Minibinder design against the Brachyspira Trp operon repressor

The target is the Trp operon repressor from Brachyspira.

Target sequence: MELLAHILATENNEEFIKKLLTELFTKDEQDMIQQRLRIVTLLRKKMPQYEIAKHLNASLCSITRGAKELKKDDSALAIIVDKYLINDKNFQESLNKSK

Starting binder sequence: HSGGGSKLSEEEIERYEKIFVENLKEPFKKKDVEALQENFLKIARELGLDEELAEFYAKRLSELLSEDDEEERMELLKIFIRNFLEDQ

Co-folded model of the target and the binder:
Amino acid sequence: MELLAHILATENNEEFIKKLLTELFTKDEQDMIQQRLRIVTLLRKKMPQYEIAKHLNASLCSITRGAKELKKDDSALAIIVDKYLINDKNFQESLNKSK
Amino acid sequence: HSGGGSKLSEEEIERYEKIFVENLKEPFKKKDVEALQENFLKIARELGLDEELAEFYAKRLSELLSEDDEEERMELLKIFIRNFLEDQ
């Protein structure tokens, strides 16, 4: 993990980083990452957790784990949601569509 | 109480969370799925909480037992209970 973090922080080409991440993760792993981002975004927007479970077809366990990450001081996920996801039109449109 | 879609005050949530944790701690450590569901529903009923919501959560409480780390499992239980109370 430390080496990967160094590589990503040192590379300044978004297209190359996108290609690298796509090669490192399987389709299922990419889908799981997207689902985690959806869960933490809806939690940050204060959607009731039972609604998140029904809306995303997500387990209460995964929502509970997402809530735990958001409670951490200086949560990187909280920062990413606030800075990039909550105002991204395409991402927000994908949240409004049921899985 | 609440103005934003929650019926419970923060003080009530903290108090009820402690009640749930104290009563579920032993069956949770023993991984007793049936006792967990029964006790969760019993506590929710005794506190006058939403029974339909309690059933939704109770049926899914055992999902947390897949976590192998005991300390992490207990932390997840506390957050799970808080999530339930916040959904009231």

All structures and outcomes described here are computed predictions, and none has been measured.

The first round changes the binder's E to G at position 63, I to D at position 79 and D to Y at position 87. The design ranks far worse than the start and has no reliable bound pose. Two of the original residues hydrogen-bond to the target backbone, E63 at L60 and C61, and D87 at Q49 and Y50, while I79 rests against target T64 and K68. Any of these losses could contribute.

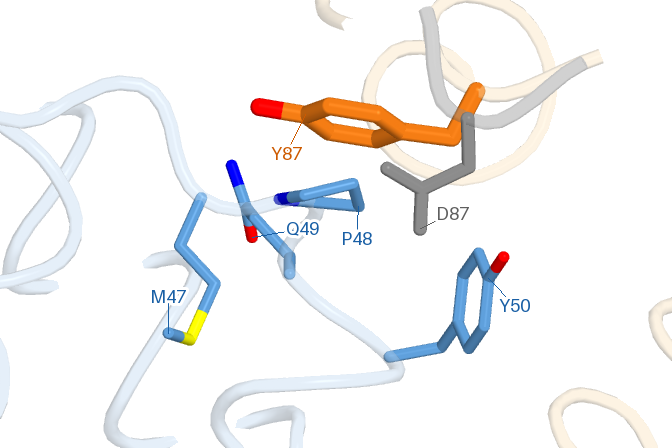
D to Y at binder position 87, with the old side chain in gray, the new one in orange and target M47, P48, Q49 and Y50 in blue. Dashes in these pictures mark polar contacts in a single prediction; only those that persist from model to model count as bonds in the text.

Round 2 tries I to E at position 79, in the binder's fourth helix, and predicted affinity falls. The glutamate still touches target T64 and K68, reaches A67 and forms a salt bridge with K71. However, target K68 loses its packing with binder E72 and its salt bridge with binder E75, which may outweigh the new charge pair.

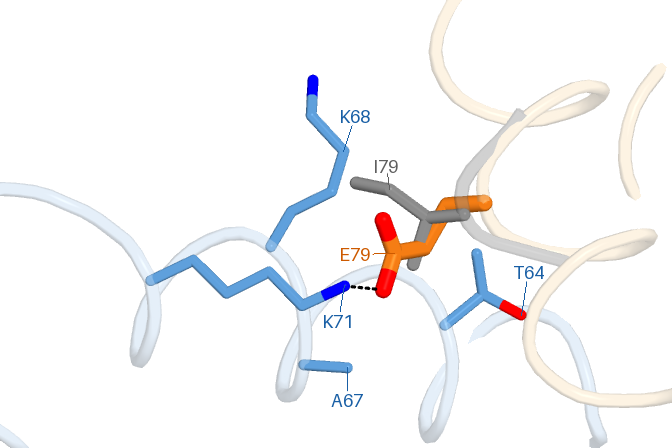
I to E at binder position 79, beside target T64, A67, K68 and K71.

Round 3 combines R to Q at position 60, L to M at position 64 and L to V at position 76. Predicted binding is much weaker. The original side chains lie against target L60, C61 and the T64 and R65 pair, respectively. The variant cannot be placed with confidence, so its contacts cannot show which substitution is responsible.

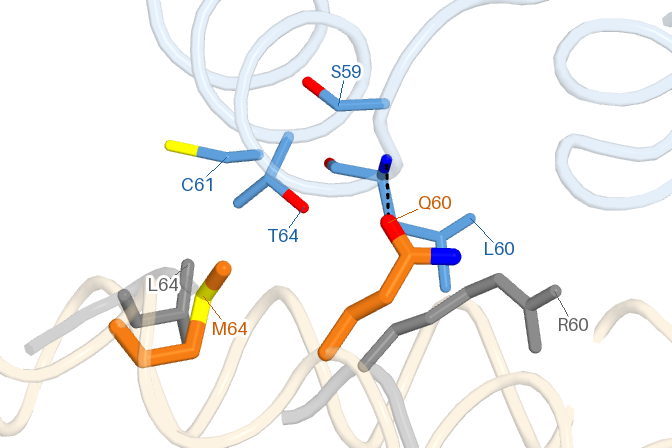
R to Q at binder position 60 and L to M at position 64, near target L60, C61 and T64.

Round 4 makes E to Q at position 63, E to S at position 86 and D to S at position 87. The predicted effect is strongly negative, and the pose is uncertain. Binder E86 only grazes target Q49, so the likelier cost lies with binder E63 or D87, whose carboxylates hydrogen-bond to the target backbone.

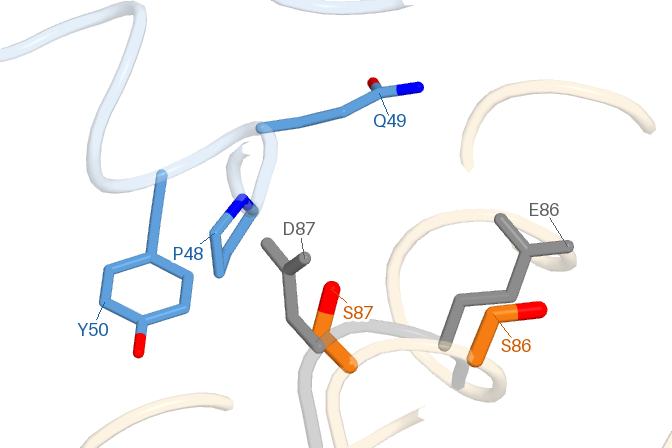
D to S at binder position 87 and E to S at position 86, with target P48, Q49 and Y50.

Round 5 brings L to A at position 47, L to Y at position 53 and R to Q at position 60. Predicted affinity is about the same, and the start remains the running best. Binder position 47 has no stable target contact, and either residue at 53 lies against target Y50. Binder Q60 gains a hydrogen bond to the backbone of target L60, while binder E63 loses its backbone bonds and binder F56 loses contact with target K54.

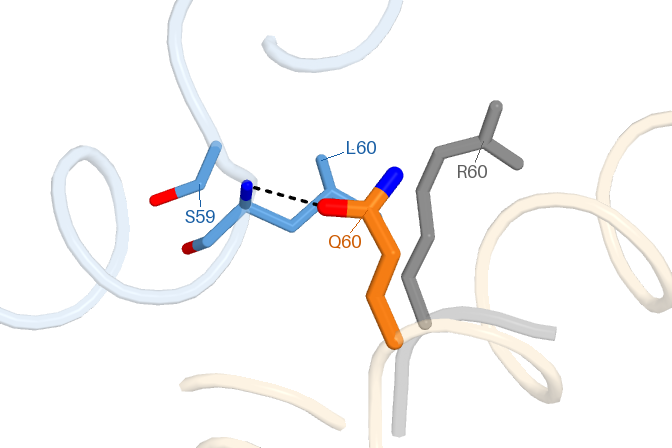
R to Q at binder position 60, next to target S59 and L60.

Round 6 tests R to Q at position 60 alone. It ranks better and becomes the running best. Like arginine, this third-helix glutamine packs against target L60, but it also hydrogen-bonds to that residue's backbone. Binder L76 gains contact with target K68, and binder E63 again gives up its backbone bonds. A neutral amide appears to suit this spot better than a long, charged side chain. By comparison, the other two substitutions of round 5 together cancel the benefit.

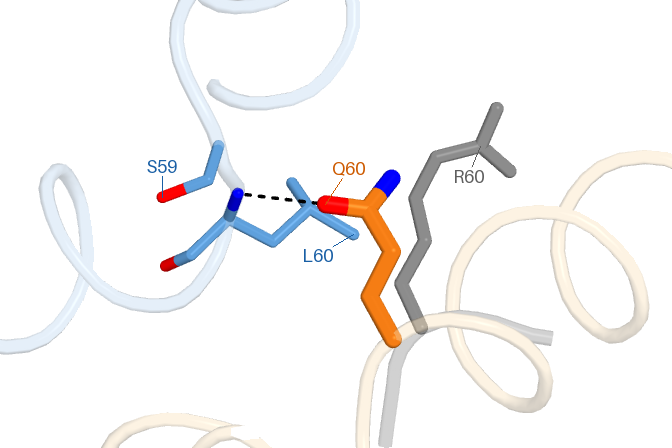
R to Q at binder position 60, with target S59 and L60.

With Q60 carried forward, round 7 changes F to I at position 56, Y to M at position 57 and F to T at position 80. Predicted affinity falls sharply, and no dependable complex emerges. All three aromatic residues touch target L60 in the running best, and F56 also meets target Y50 and A53. Removing the rings together probably dismantles the hydrophobic surface around that leucine.

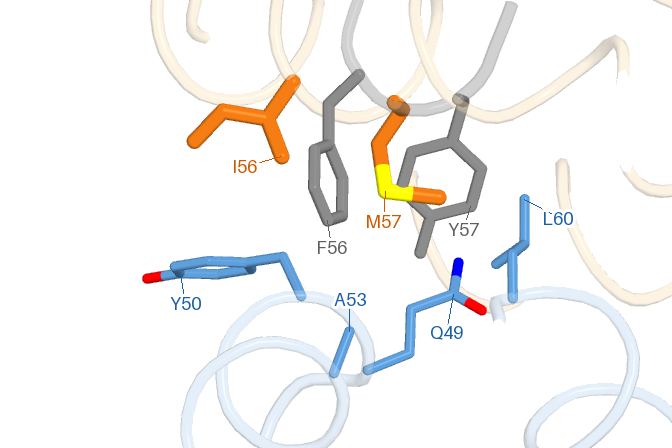
F to I at binder position 56 and Y to M at position 57, facing target Y50, A53 and L60.

In round 8, L to F at position 64 gives weaker predicted binding. The ring keeps leucine's contact with target C61 and adds target T64, but binder L76 no longer reaches target K68. The extra bulk may disturb the neighbouring packing.

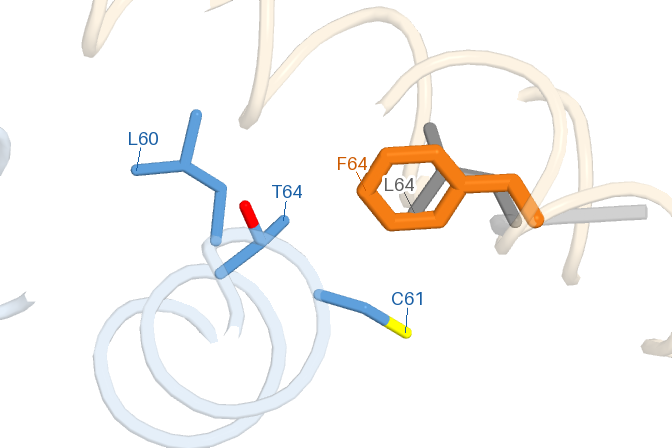
L to F at binder position 64, alongside target L60, C61 and T64.

Round 9 substitutes E to D at position 63. The ranking is essentially unchanged, and the running best keeps E63. Both acids touch target C61. With Q60 present, position 63 no longer bonds to the target backbone, which may explain why a shorter side chain is tolerated.

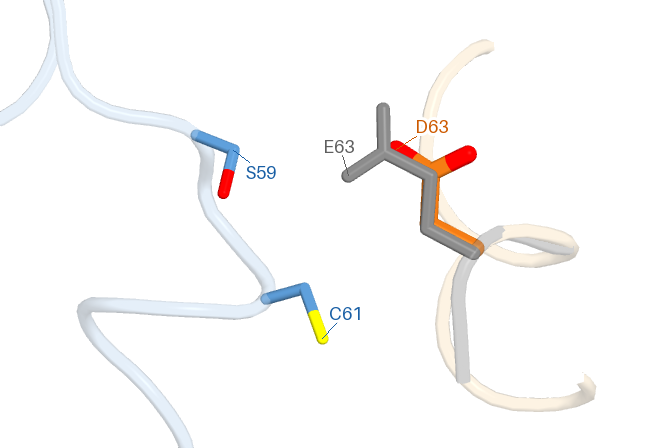
E to D at binder position 63, near target S59 and C61.

Round 10 returns to I to E at position 79, now alongside Q60. Predicted affinity is lower. The glutamate gains target A67 and a salt bridge with target K71 but loses isoleucine's contact with target K68, and binder L76 comes away from target T64. As in round 2, the salt bridge does not seem to repay the contacts lost nearby.

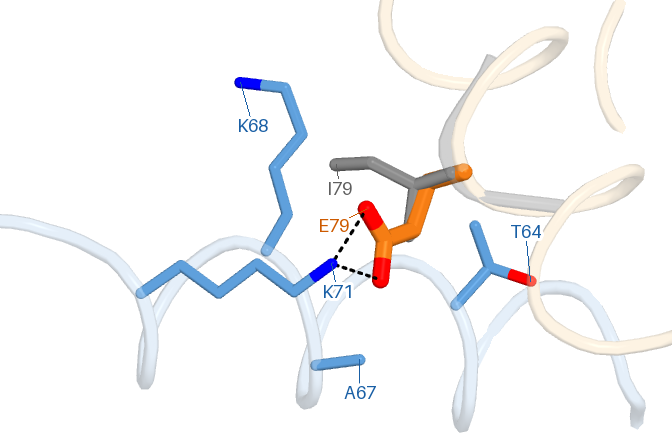
I to E at binder position 79, among target T64, A67, K68 and K71.

Round 11 makes a single substitution, D to A at position 87, and ranks far worse, with no trustworthy pose. The aspartate sits against target P48, Q49 and Y50 and hydrogen-bonds to the backbone of the last two, where a target helix begins. A carboxylate is well suited to the exposed amide groups at the start of a helix, and alanine's side chain cannot bond to them. This loss alone could account for rounds 1 and 4.

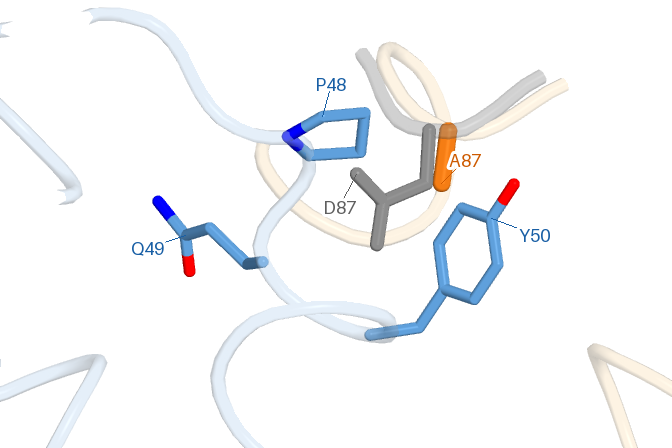
D to A at binder position 87, beside target P48, Q49 and Y50.

Round 12 changes L to F at position 76, and predicted binding is much weaker. Both residues contact target T64, R65 and K68, and only the packing of binder E72 against target K68 disappears. The contacts do not explain so large a drop, though the ring may fit the space poorly.

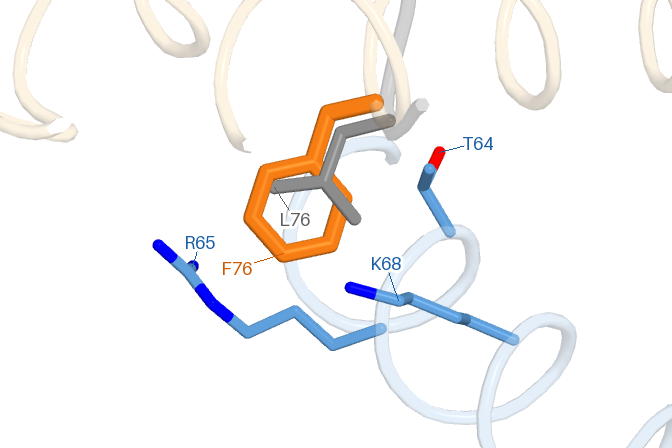
L to F at binder position 76, with target T64, R65 and K68.

Round 13 joins F to I at position 56, L to E at position 64 and F to L at position 80. Predicted affinity is far lower, and the binder's placement is unreliable. Two rings that meet target L60 are gone, and a charge replaces the leucine against target C61. Either change could plausibly spoil this hydrophobic patch, but their effects cannot be separated.

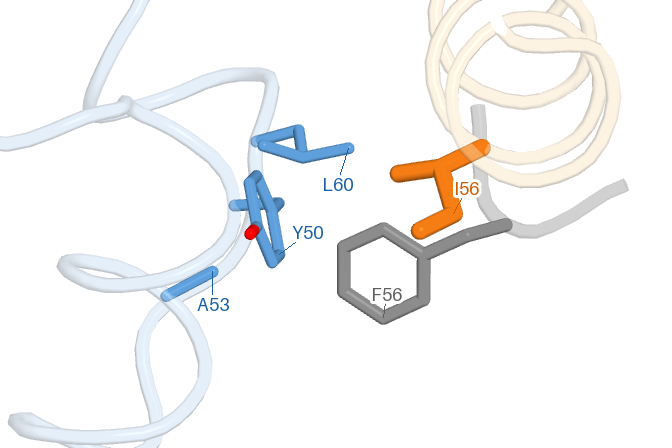
F to I at binder position 56, near target Y50, A53 and L60.

Round 14 combines Y to F at position 57, I to E at position 79 and N to G at position 83. Predicted affinity rises greatly, and all three enter the running best. Binder F57 keeps the contact with target L60. Binder E79 lies along target T64, A67, K68 and K71, forming a salt bridge with the last. Binder G83 loses asparagine's hydrogen bond to target Q49 and hardly reaches it, and binder L76 now touches only target R65.

These contacts do not readily explain the gain. Because E79 alone ranks worse, the benefit must involve F57, G83 or both, perhaps in concert with E79. Removing a hydroxyl or the side chain at 83 might let the helices settle more favorably, but neither is tested alone.

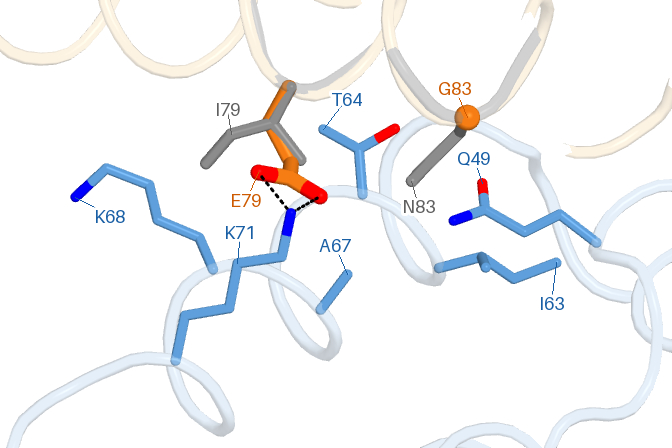
I to E at binder position 79 and N to G at position 83, with target Q49, T64, A67, K68 and K71.

From this design, round 15 makes Q to N at position 60, E to A at position 67 and L to E at position 76. The predicted effect is strongly negative. The shorter asparagine touches target L60 but loses the backbone hydrogen bond. The salt bridge to target R65 passes from binder loop residue E67 to E76, at the expense of leucine's packing. The relocated charge pair apparently cannot make up for these losses.

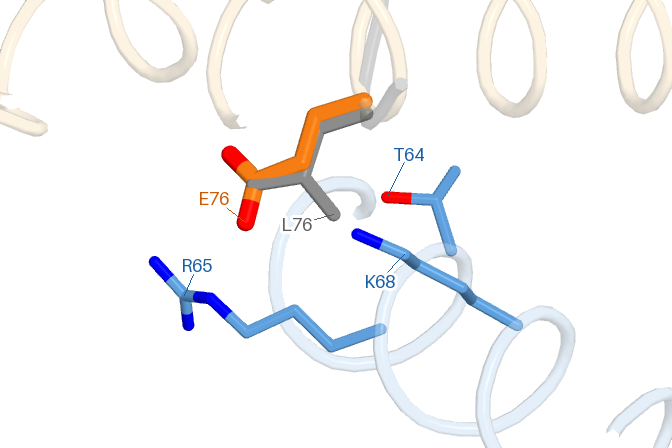
L to E at binder position 76, facing target T64, R65 and K68.

Round 16 changes L to I at position 53, Q to E at position 60 and L to G at position 64. It ranks far worse. Binder I53 still meets target Y50 and binder E60 keeps the backbone bond to target L60, but glycine scarcely touches target C61. Lost packing, a less stable helix or the new charge could each contribute.

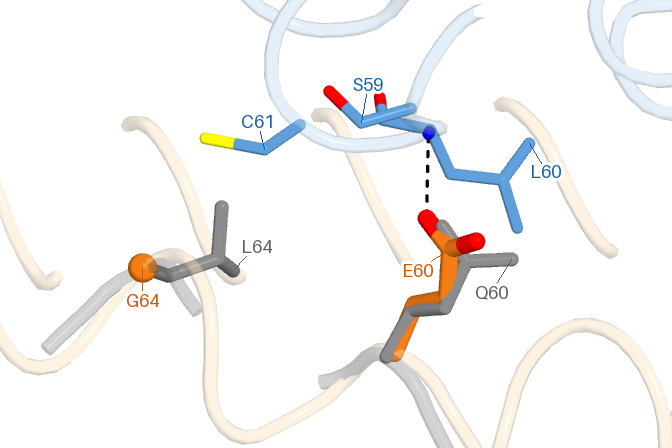
Q to E at binder position 60 and L to G at position 64, beside target S59, L60 and C61.

The best design overall comes from round 14. It carries Q60 from round 6 together with F57, E79 and G83, ranks far better than the start and has a confidently predicted interface.

Final binder sequence: HSGGGSKLSEEEIERYEKIFVENLKEPFKKKDVEALQENFLKIARELGLDEELAEFFAKQLSELLSEDDEEERMELLKEFIRGFLEDQ

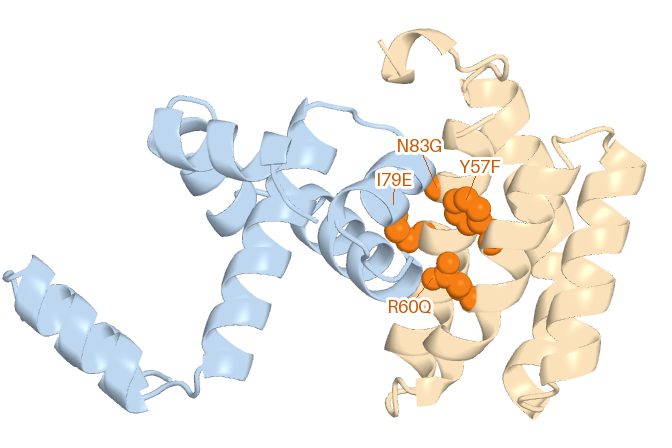
The whole final complex, with the target in pale blue, the binder in pale orange and the side chains that differ from the start as orange spheres.

The predictions favor a binder whose third and fourth helices combine hydrogen bonds to the target backbone with well-fitted hydrophobic packing. The clearest polar preferences are aspartate at binder position 87, for the backbone of target Q49 and Y50, and glutamine at position 60, for the backbone of target L60. Aromatic residues at binder positions 56, 57 and 80 surround target L60, although the evidence for them comes from grouped substitutions. Leucine is favored at binder positions 64 and 76, against target C61 and R65.

Glutamates at binder positions 67, 72 and 79 pair with target R65, K68 and K71, but E79 is favored only in the company of F57 and G83. Position 63 accepts either acid once Q60 is present. The predictions argue against replacing D87, stripping several aromatic rings at once, enlarging position 64 or 76 to phenylalanine, or assuming that a new salt bridge will compensate for lost packing.